Recognition of a DUF5615 domain by a nanobody

The surface covered by this nanobody is a stretch of β-strands with flanking loops and a neighbouring helix, on a DUF5615 domain-containing protein from Candidatus Curtissbacteria. Aromatic side chains lie along the strands, with acidic and polar groups around them. All structures and binding outcomes described here come from computation, and none has been measured.

The target sequence: MKKIKTYYLDANCSYLSSYLRKQGSRVIETSRSRKFWHRDEREYLSDINKENAIFITQDTEFIQDLVTDRTAHSGVIYVDNKMDLQKRIDYVANAVVLVQAFTENAESNIKNKIIFSDENGIYITDGYTNYIFVSWSKLEE

The starting nanobody: QVQLQESGGGLVQPGGSLRLSCAASGSTESIHKMGWYRQPPGKQREWVATIFGNFLPLYADSVKGRFAISRDNAKNTVYLQMNDLKPEDTAVYYCNAAGTDSESWGQGTQVTVSS

Residues are numbered sequentially along each chain, without an antibody numbering scheme. In the starting complex, the binder's CDR1 meets target Y131 through H32 and K33, and H32 also reaches F133. In CDR2, F52 lies against target F116, T125 and Y131, while F55 and L56 both rest on target Y78 and F116. The binder's L58 and Y59 face the helix carrying target I63, Q64 and V67. From the framework, W47 contacts target Y128, D61 contacts target T68, and K64 forms a salt bridge with target D65.

Each variant is compared with its parent, the best design up to that point. All changes are made in the binder.

1. The binder bearing H32N+L56F is predicted to engage the target about as tightly as the parent does. In the parent, H32 of CDR1 lies against target Y131 and F133, and L56 of CDR2 against target Y78 and F116. Asparagine gives up a ring, whereas phenylalanine adds one and keeps its site hydrophobic. The variant cannot be placed reliably on the target, so both changes may be harmless or one may offset the other. The starting design remains the parent.

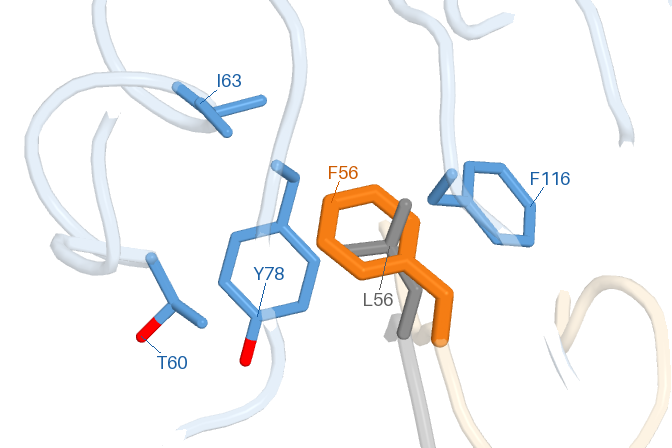
L56F near target T60, I63, Y78 and F116, with the old side chain in gray, the new one in orange and target residues in blue. Here and below, any dashes link polar atoms that lie close in one sampled model; the text goes by what most predictions agree on, which may be fewer bonds.

2. With K33R+T100R, modelled binding to the target drops. The parent's K33 rests against target Y131, and T100 in CDR3 only grazes target F133. Arginine brings a long side chain with a broad, charged tip to both positions, which may be hard to accommodate beside these rings. The variant's geometry is uncertain, however, and the loss cannot be assigned to either change. Neither is kept.

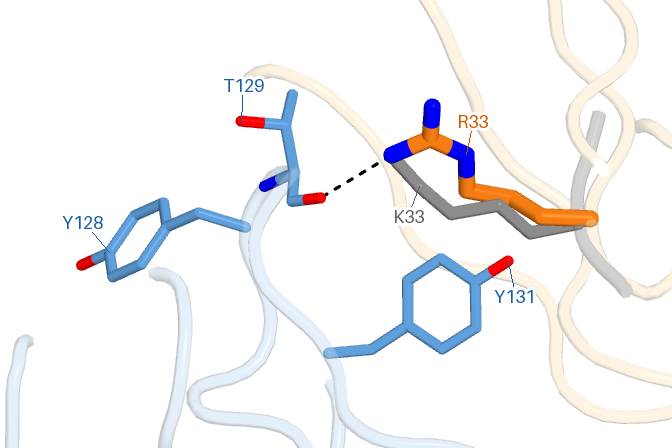
K33R beside target Y128, T129 and Y131.

3. For K33V, the computed verdict is stabilizing for binding. Valine keeps the contact that lysine makes with target Y131, although the neighbouring binder residue H32 loses its own contact with that ring. The gain therefore seems to lie in the character of the side chain. A short, hydrophobic residue can cover an aromatic surface without immobilizing a flexible chain or drawing a charge away from water. This variant becomes the parent.

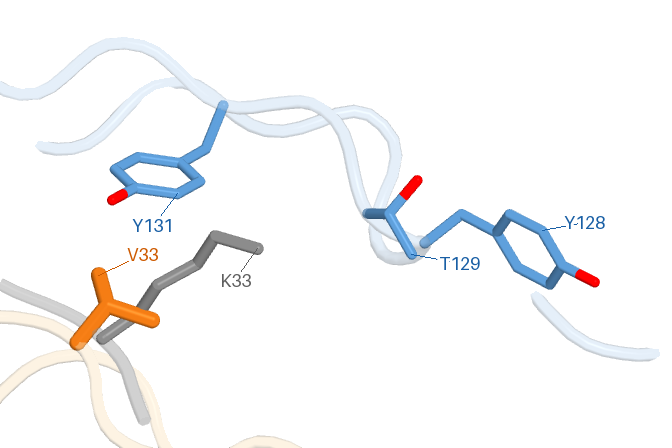
K33V with target Y128, T129 and Y131.

4. With L56R in place, the target is predicted to be engaged far worse than by the parent. Leucine offers a nonpolar surface to target Y78 and F116, and no dependable arrangement emerges for arginine. Because this change stands alone, the loss belongs to position 56. A likely reason is that the site between the two rings suits a hydrocarbon side chain and compensates poorly for burying a charge. L56 stays.

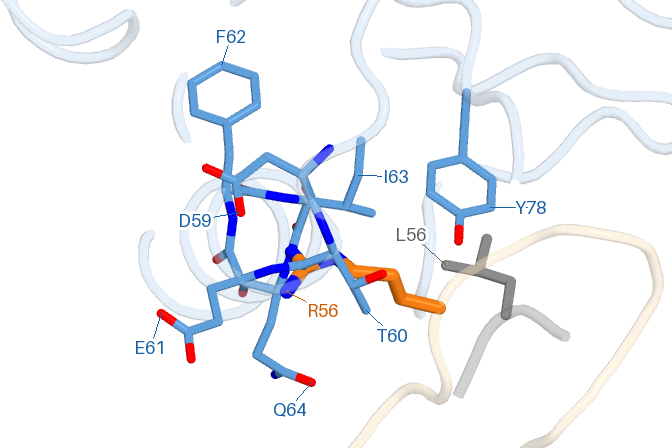
L56R, overlaid on the parent's pose, among target residues including T60, I63, Q64 and Y78.

5. The binder bearing N54T+L56W is expected to hold the target less tightly than the parent does. N54 in CDR2 forms a hydrogen bond with target E119, and the shorter, branched threonine may not reproduce it. Tryptophan remains largely hydrophobic but needs much more room than leucine beside target Y78 and F116. Either could account for the loss, and the modelled complex is too uncertain to decide between them. The pair is set aside.

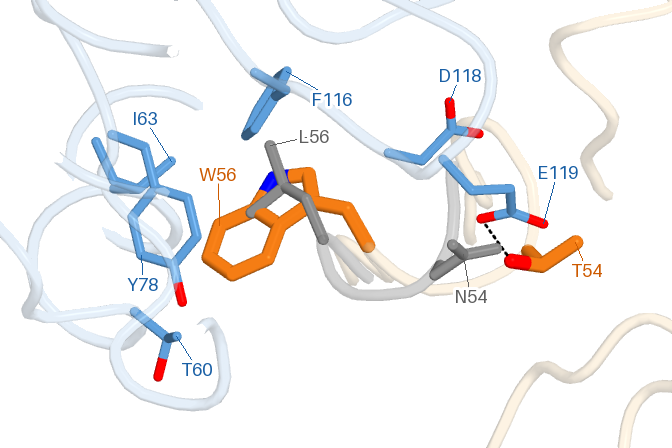
N54T+L56W near target Y78, F116, D118 and E119.

6. After A98V, predicted binding holds roughly steady. The parent's A98 in CDR3 sits against target Y131. Valine, despite its size, makes only marginal contact with that ring, while the binder's H32 regains contact with it. The change appears to redistribute the packing around Y131 with no net benefit, and alanine is retained.

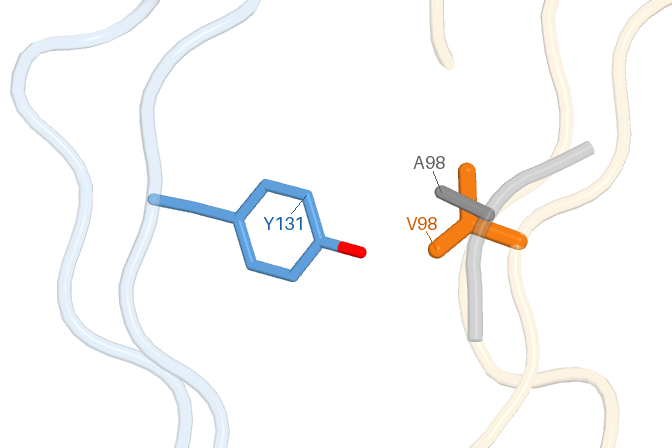
A98V next to target Y131.

7. L56Y+G99R is computed to be strongly destabilizing for binding. Tyrosine replaces the leucine against target Y78 and F116 with a larger ring ending in a hydroxyl. Arginine replaces a CDR3 glycine that just brushes target Y131, adding bulk and charge and restricting the backbone. The variant has no trustworthy placement, so these remain possible causes, neither tested separately. The parent is unchanged.

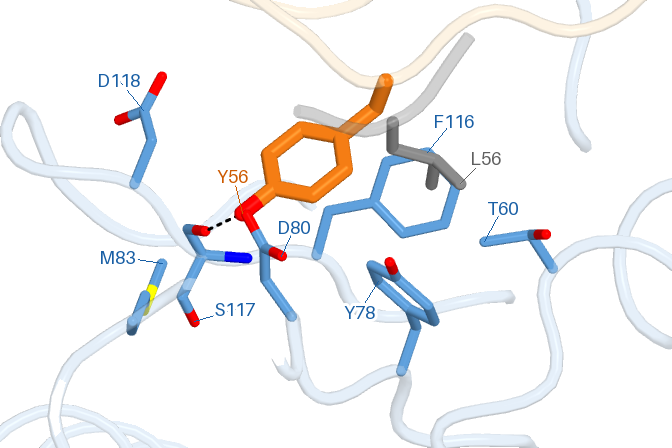
L56Y among target residues including Y78, D80, M83 and F116.

8. With G53A+Y59F in place, the target is engaged about as well as by the parent, according to the model. The added methyl at position 53 in CDR2 turns a glancing approach to target D118 and Y123 into real packing. F59 preserves the backbone hydrogen bond to target Q64 but loses tyrosine's packing against it, and the binder's L58 loses contact with target I63. Gains and losses may cancel, and the pair is not carried forward.

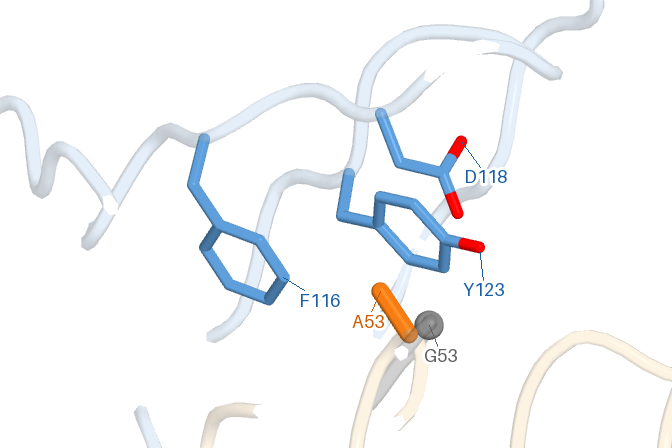
G53A facing target F116, D118 and Y123.

9. The binder bearing L58Q is predicted to grip the target less tightly than the parent does. L58 lies against target I63, Q64 and V67 on the helix and G127 in a nearby loop. Glutamine is of similar size, but its amide needs hydrogen-bonding partners that a largely nonpolar patch is unlikely to supply. That explanation is inferred from the parent, since the variant's position is unresolved. Leucine is kept.

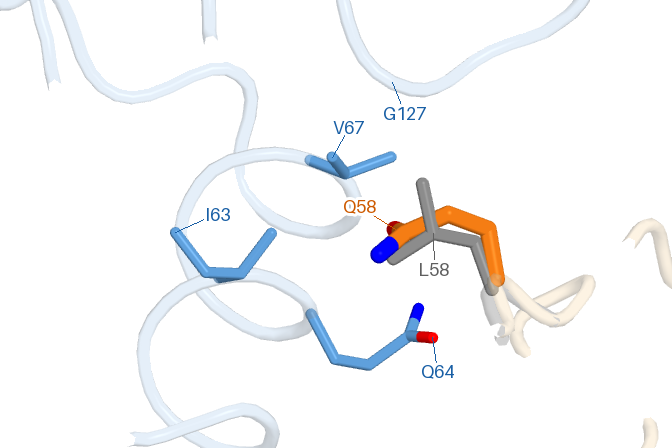
L58Q, overlaid on the parent's pose, with target I63, Q64, V67 and G127.

10. With F52Y+T100D, modelled binding to the target rises. Y52 preserves phenylalanine's contacts with target F116, T125 and Y131 and adds a hydrogen bond to T125. D100, like the threonine before it, remains at the fringe of target F133 and K138, where its negative charge could complement the lysine from a distance. The new hydrogen bond is the more visible explanation, but the changes arrive together and neither can take sole credit. Both enter the new parent.

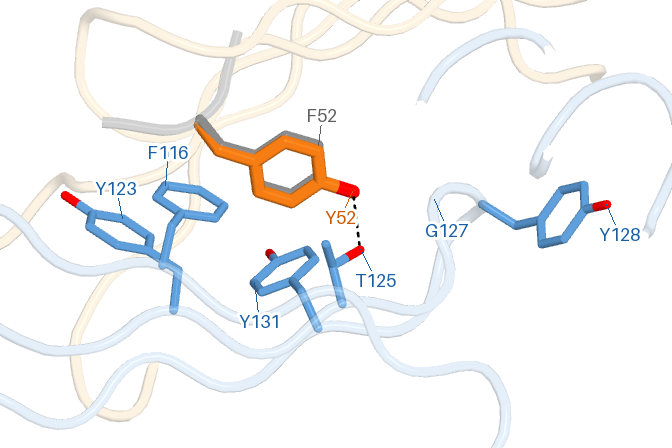
F52Y among target residues including F116, Y123, T125 and Y131.

11. For Y52G, the predicted verdict is severely destabilizing. Removing the side chain eliminates the hydrogen bond and packing with target T125 and leaves only faint contact with target F116 and Y131. The tyrosine appears to be an anchor, filling the space between aromatic groups that the backbone alone cannot cover. Y52 is retained.

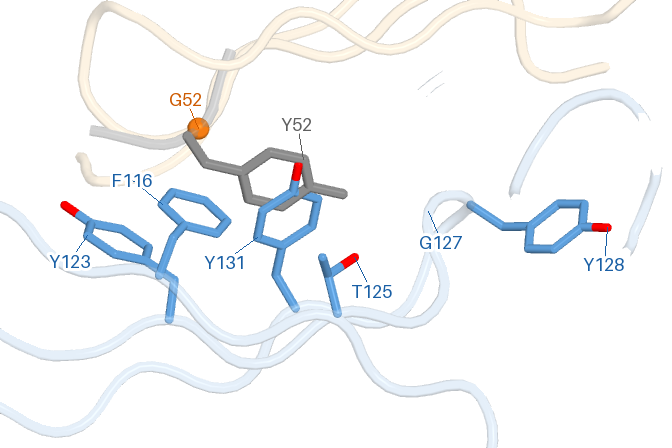
Y52G at the site formed by target F116, Y123, T125 and Y131.

12. With F55H in place, the target is expected to be engaged better than by the parent. In this parent, F55 rests against the acidic target residues D80 and D118. Histidine keeps those contacts, reaches target M83 and F116, and gains a hydrogen bond to D80 along with a backbone hydrogen bond to target Y78. Its imidazole probably suits this mixed surface because it packs as a flat ring while offering polar nitrogens, which phenylalanine lacks. The variant becomes the parent.

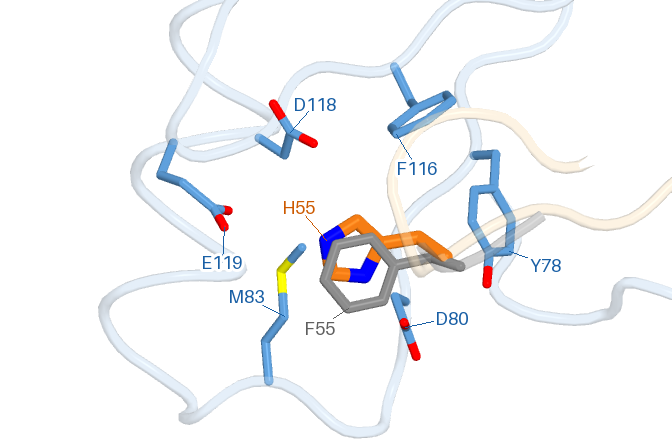
F55H among target residues including Y78, D80, M83, F116 and D118.

13. The binder bearing G53R is computed to bind far less tightly than the parent does. Where glycine only skims target D118 and Y123, arginine reaches out to form a salt bridge with target E119. Elsewhere, however, the binder's H32 separates from target N120, V33 from target Y123, and H55 from target D118. Given that alanine is tolerated here in variant 8, the long side chain probably disturbs the surrounding fit by more than the salt bridge repays. Glycine stays.

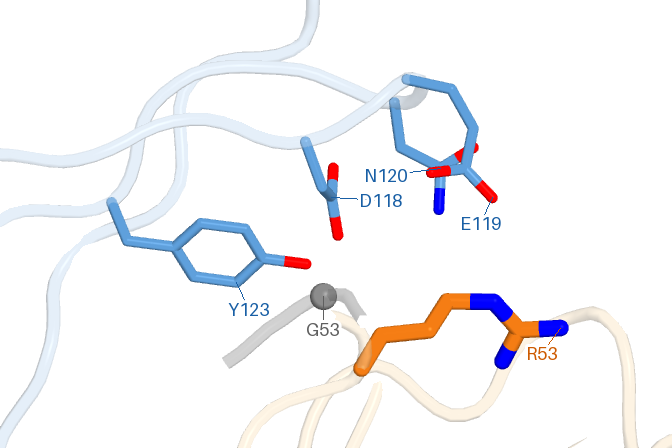
G53R near target D118, E119, N120 and Y123.

14. With L56R+Y59M, predicted binding falls sharply. The parent uses L56 against target Y78 and F116, and Y59 for packing and a backbone hydrogen bond with target Q64. No credible structure shows what becomes of these contacts. L56R alone produces a large loss in variant 4 and could suffice here, so little can be concluded about methionine at position 59. Both changes are discarded.

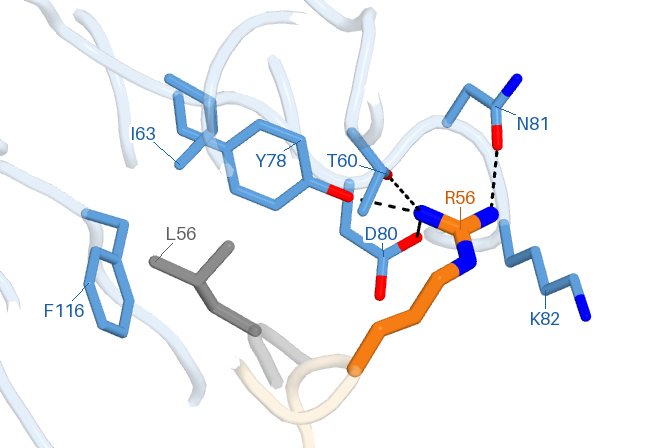
L56R among target residues including T60, I63, Y78 and F116.

15. L56I+P57Y is modelled as highly destabilizing for binding. I56 keeps target F116 but exchanges Y78 for S117 and Y123, and Y57 makes a backbone hydrogen bond to target Q64, which proline scarcely reaches. The whole binder shifts: W47 gains target V67 and L58 gains target F116, while H32 loses target N120 and Y123, and V33 also loses Y123. Isoleucine's different branching or the loss of proline's rigidity may reshape CDR2 and pull CDR1 out of register. The parent stands.

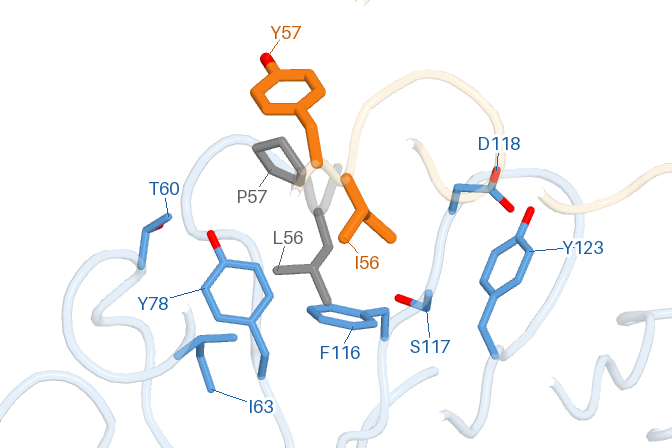
L56I+P57Y, shown with target residues including I63, Y78, F116, S117 and Y123.

16. With Y52W in place, the target is predicted to be engaged worse than by the parent. Tryptophan still lies against target F116, T125 and Y131, but lacks tyrosine's hydrogen bond to T125 and its contact with target Y123. The binder's H32, V33 and H55 also lose contact with target N120, Y123 and F116, respectively. The larger ring seems to preserve part of the anchoring while unsettling its neighbours. Tyrosine is kept.

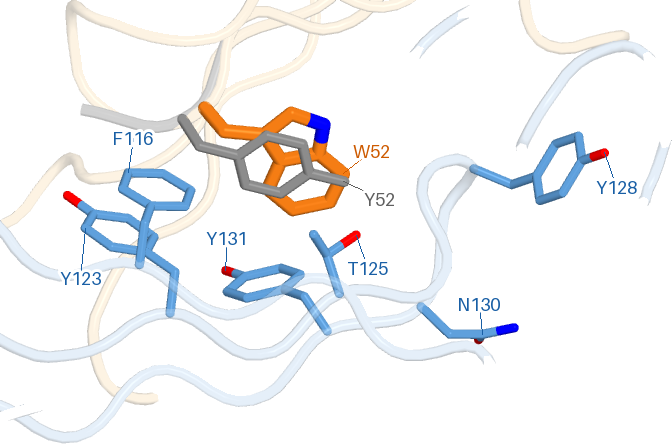
Y52W among target residues including F116, Y123, T125 and Y131.

17. The binder bearing Y52Q is expected to engage the target much less tightly than the parent does. Glutamine retains the hydrogen bond to target T125 and the packing with F116 and T125, but gives up target Y123 and Y131. H55 gains a hydrogen bond to target D118 and L56 gains contact with target I63, while V33 loses target Y123 and D101 loses its salt bridge with target K138. Taken with the glycine and tryptophan variants, this suggests that the ring matters more than the hydrogen bond. The change is rejected.

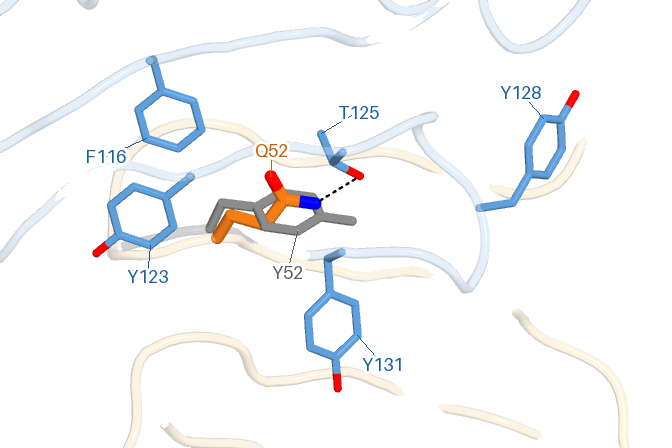
Y52Q with target F116, Y123, T125, Y128 and Y131.

18. After Y59F, computed binding stays about level. Phenylalanine preserves both the packing and the backbone hydrogen bond with target Q64, so the tyrosine hydroxyl appears dispensable, in keeping with variant 8. The distant salt bridge between the binder's D101 and target K138 disappears without an evident penalty. The parent is retained.

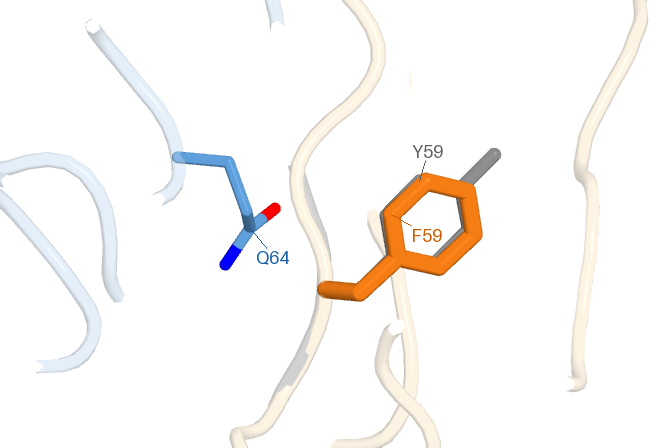
Y59F beside target Q64.

The best design overall is variant 12, which carries K33V+F52Y+F55H+T100D. It is predicted to bind far better than the starting nanobody, and its interface is modelled with confidence.

Its sequence: QVQLQESGGGLVQPGGSLRLSCAASGSTESIHVMGWYRQPPGKQREWVATIYGNHLPLYADSVKGRFAISRDNAKNTVYLQMNDLKPEDTAVYYCNAAGDDSESWGQGTQVTVSS

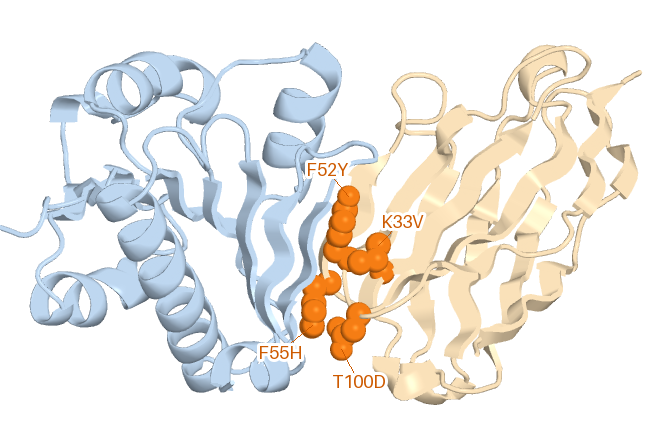
The whole final complex, with the target in pale blue, the binder in pale orange and the side chains that differ from the start as orange spheres.

The predictions favor a binder whose CDR2 carries the interface. Position 52 needs an aromatic ring among target F116, Y123 and Y131, with tyrosine also able to form a hydrogen bond to T125. Position 55 favors histidine, which combines packing with a hydrogen bond to target D80. Leucine suits position 56, against target Y78 and F116, and position 58, beside the helix. Either tyrosine or phenylalanine serves at position 59, against target Q64. In CDR1, a compact hydrophobic residue at position 33 suits target Y131. Aspartate at position 100 is compatible with the edge near target K138, although its separate contribution is unknown.

The same predictions argue against arginine at positions 53 and 56, a polar amide at position 58, and removing or enlarging the ring at position 52. Position 53 is best kept small, and changing L56 and P57 together risks displacing the binder. On this surface, a hydrogen bond or salt bridge appears worthwhile only when the packing around it is preserved.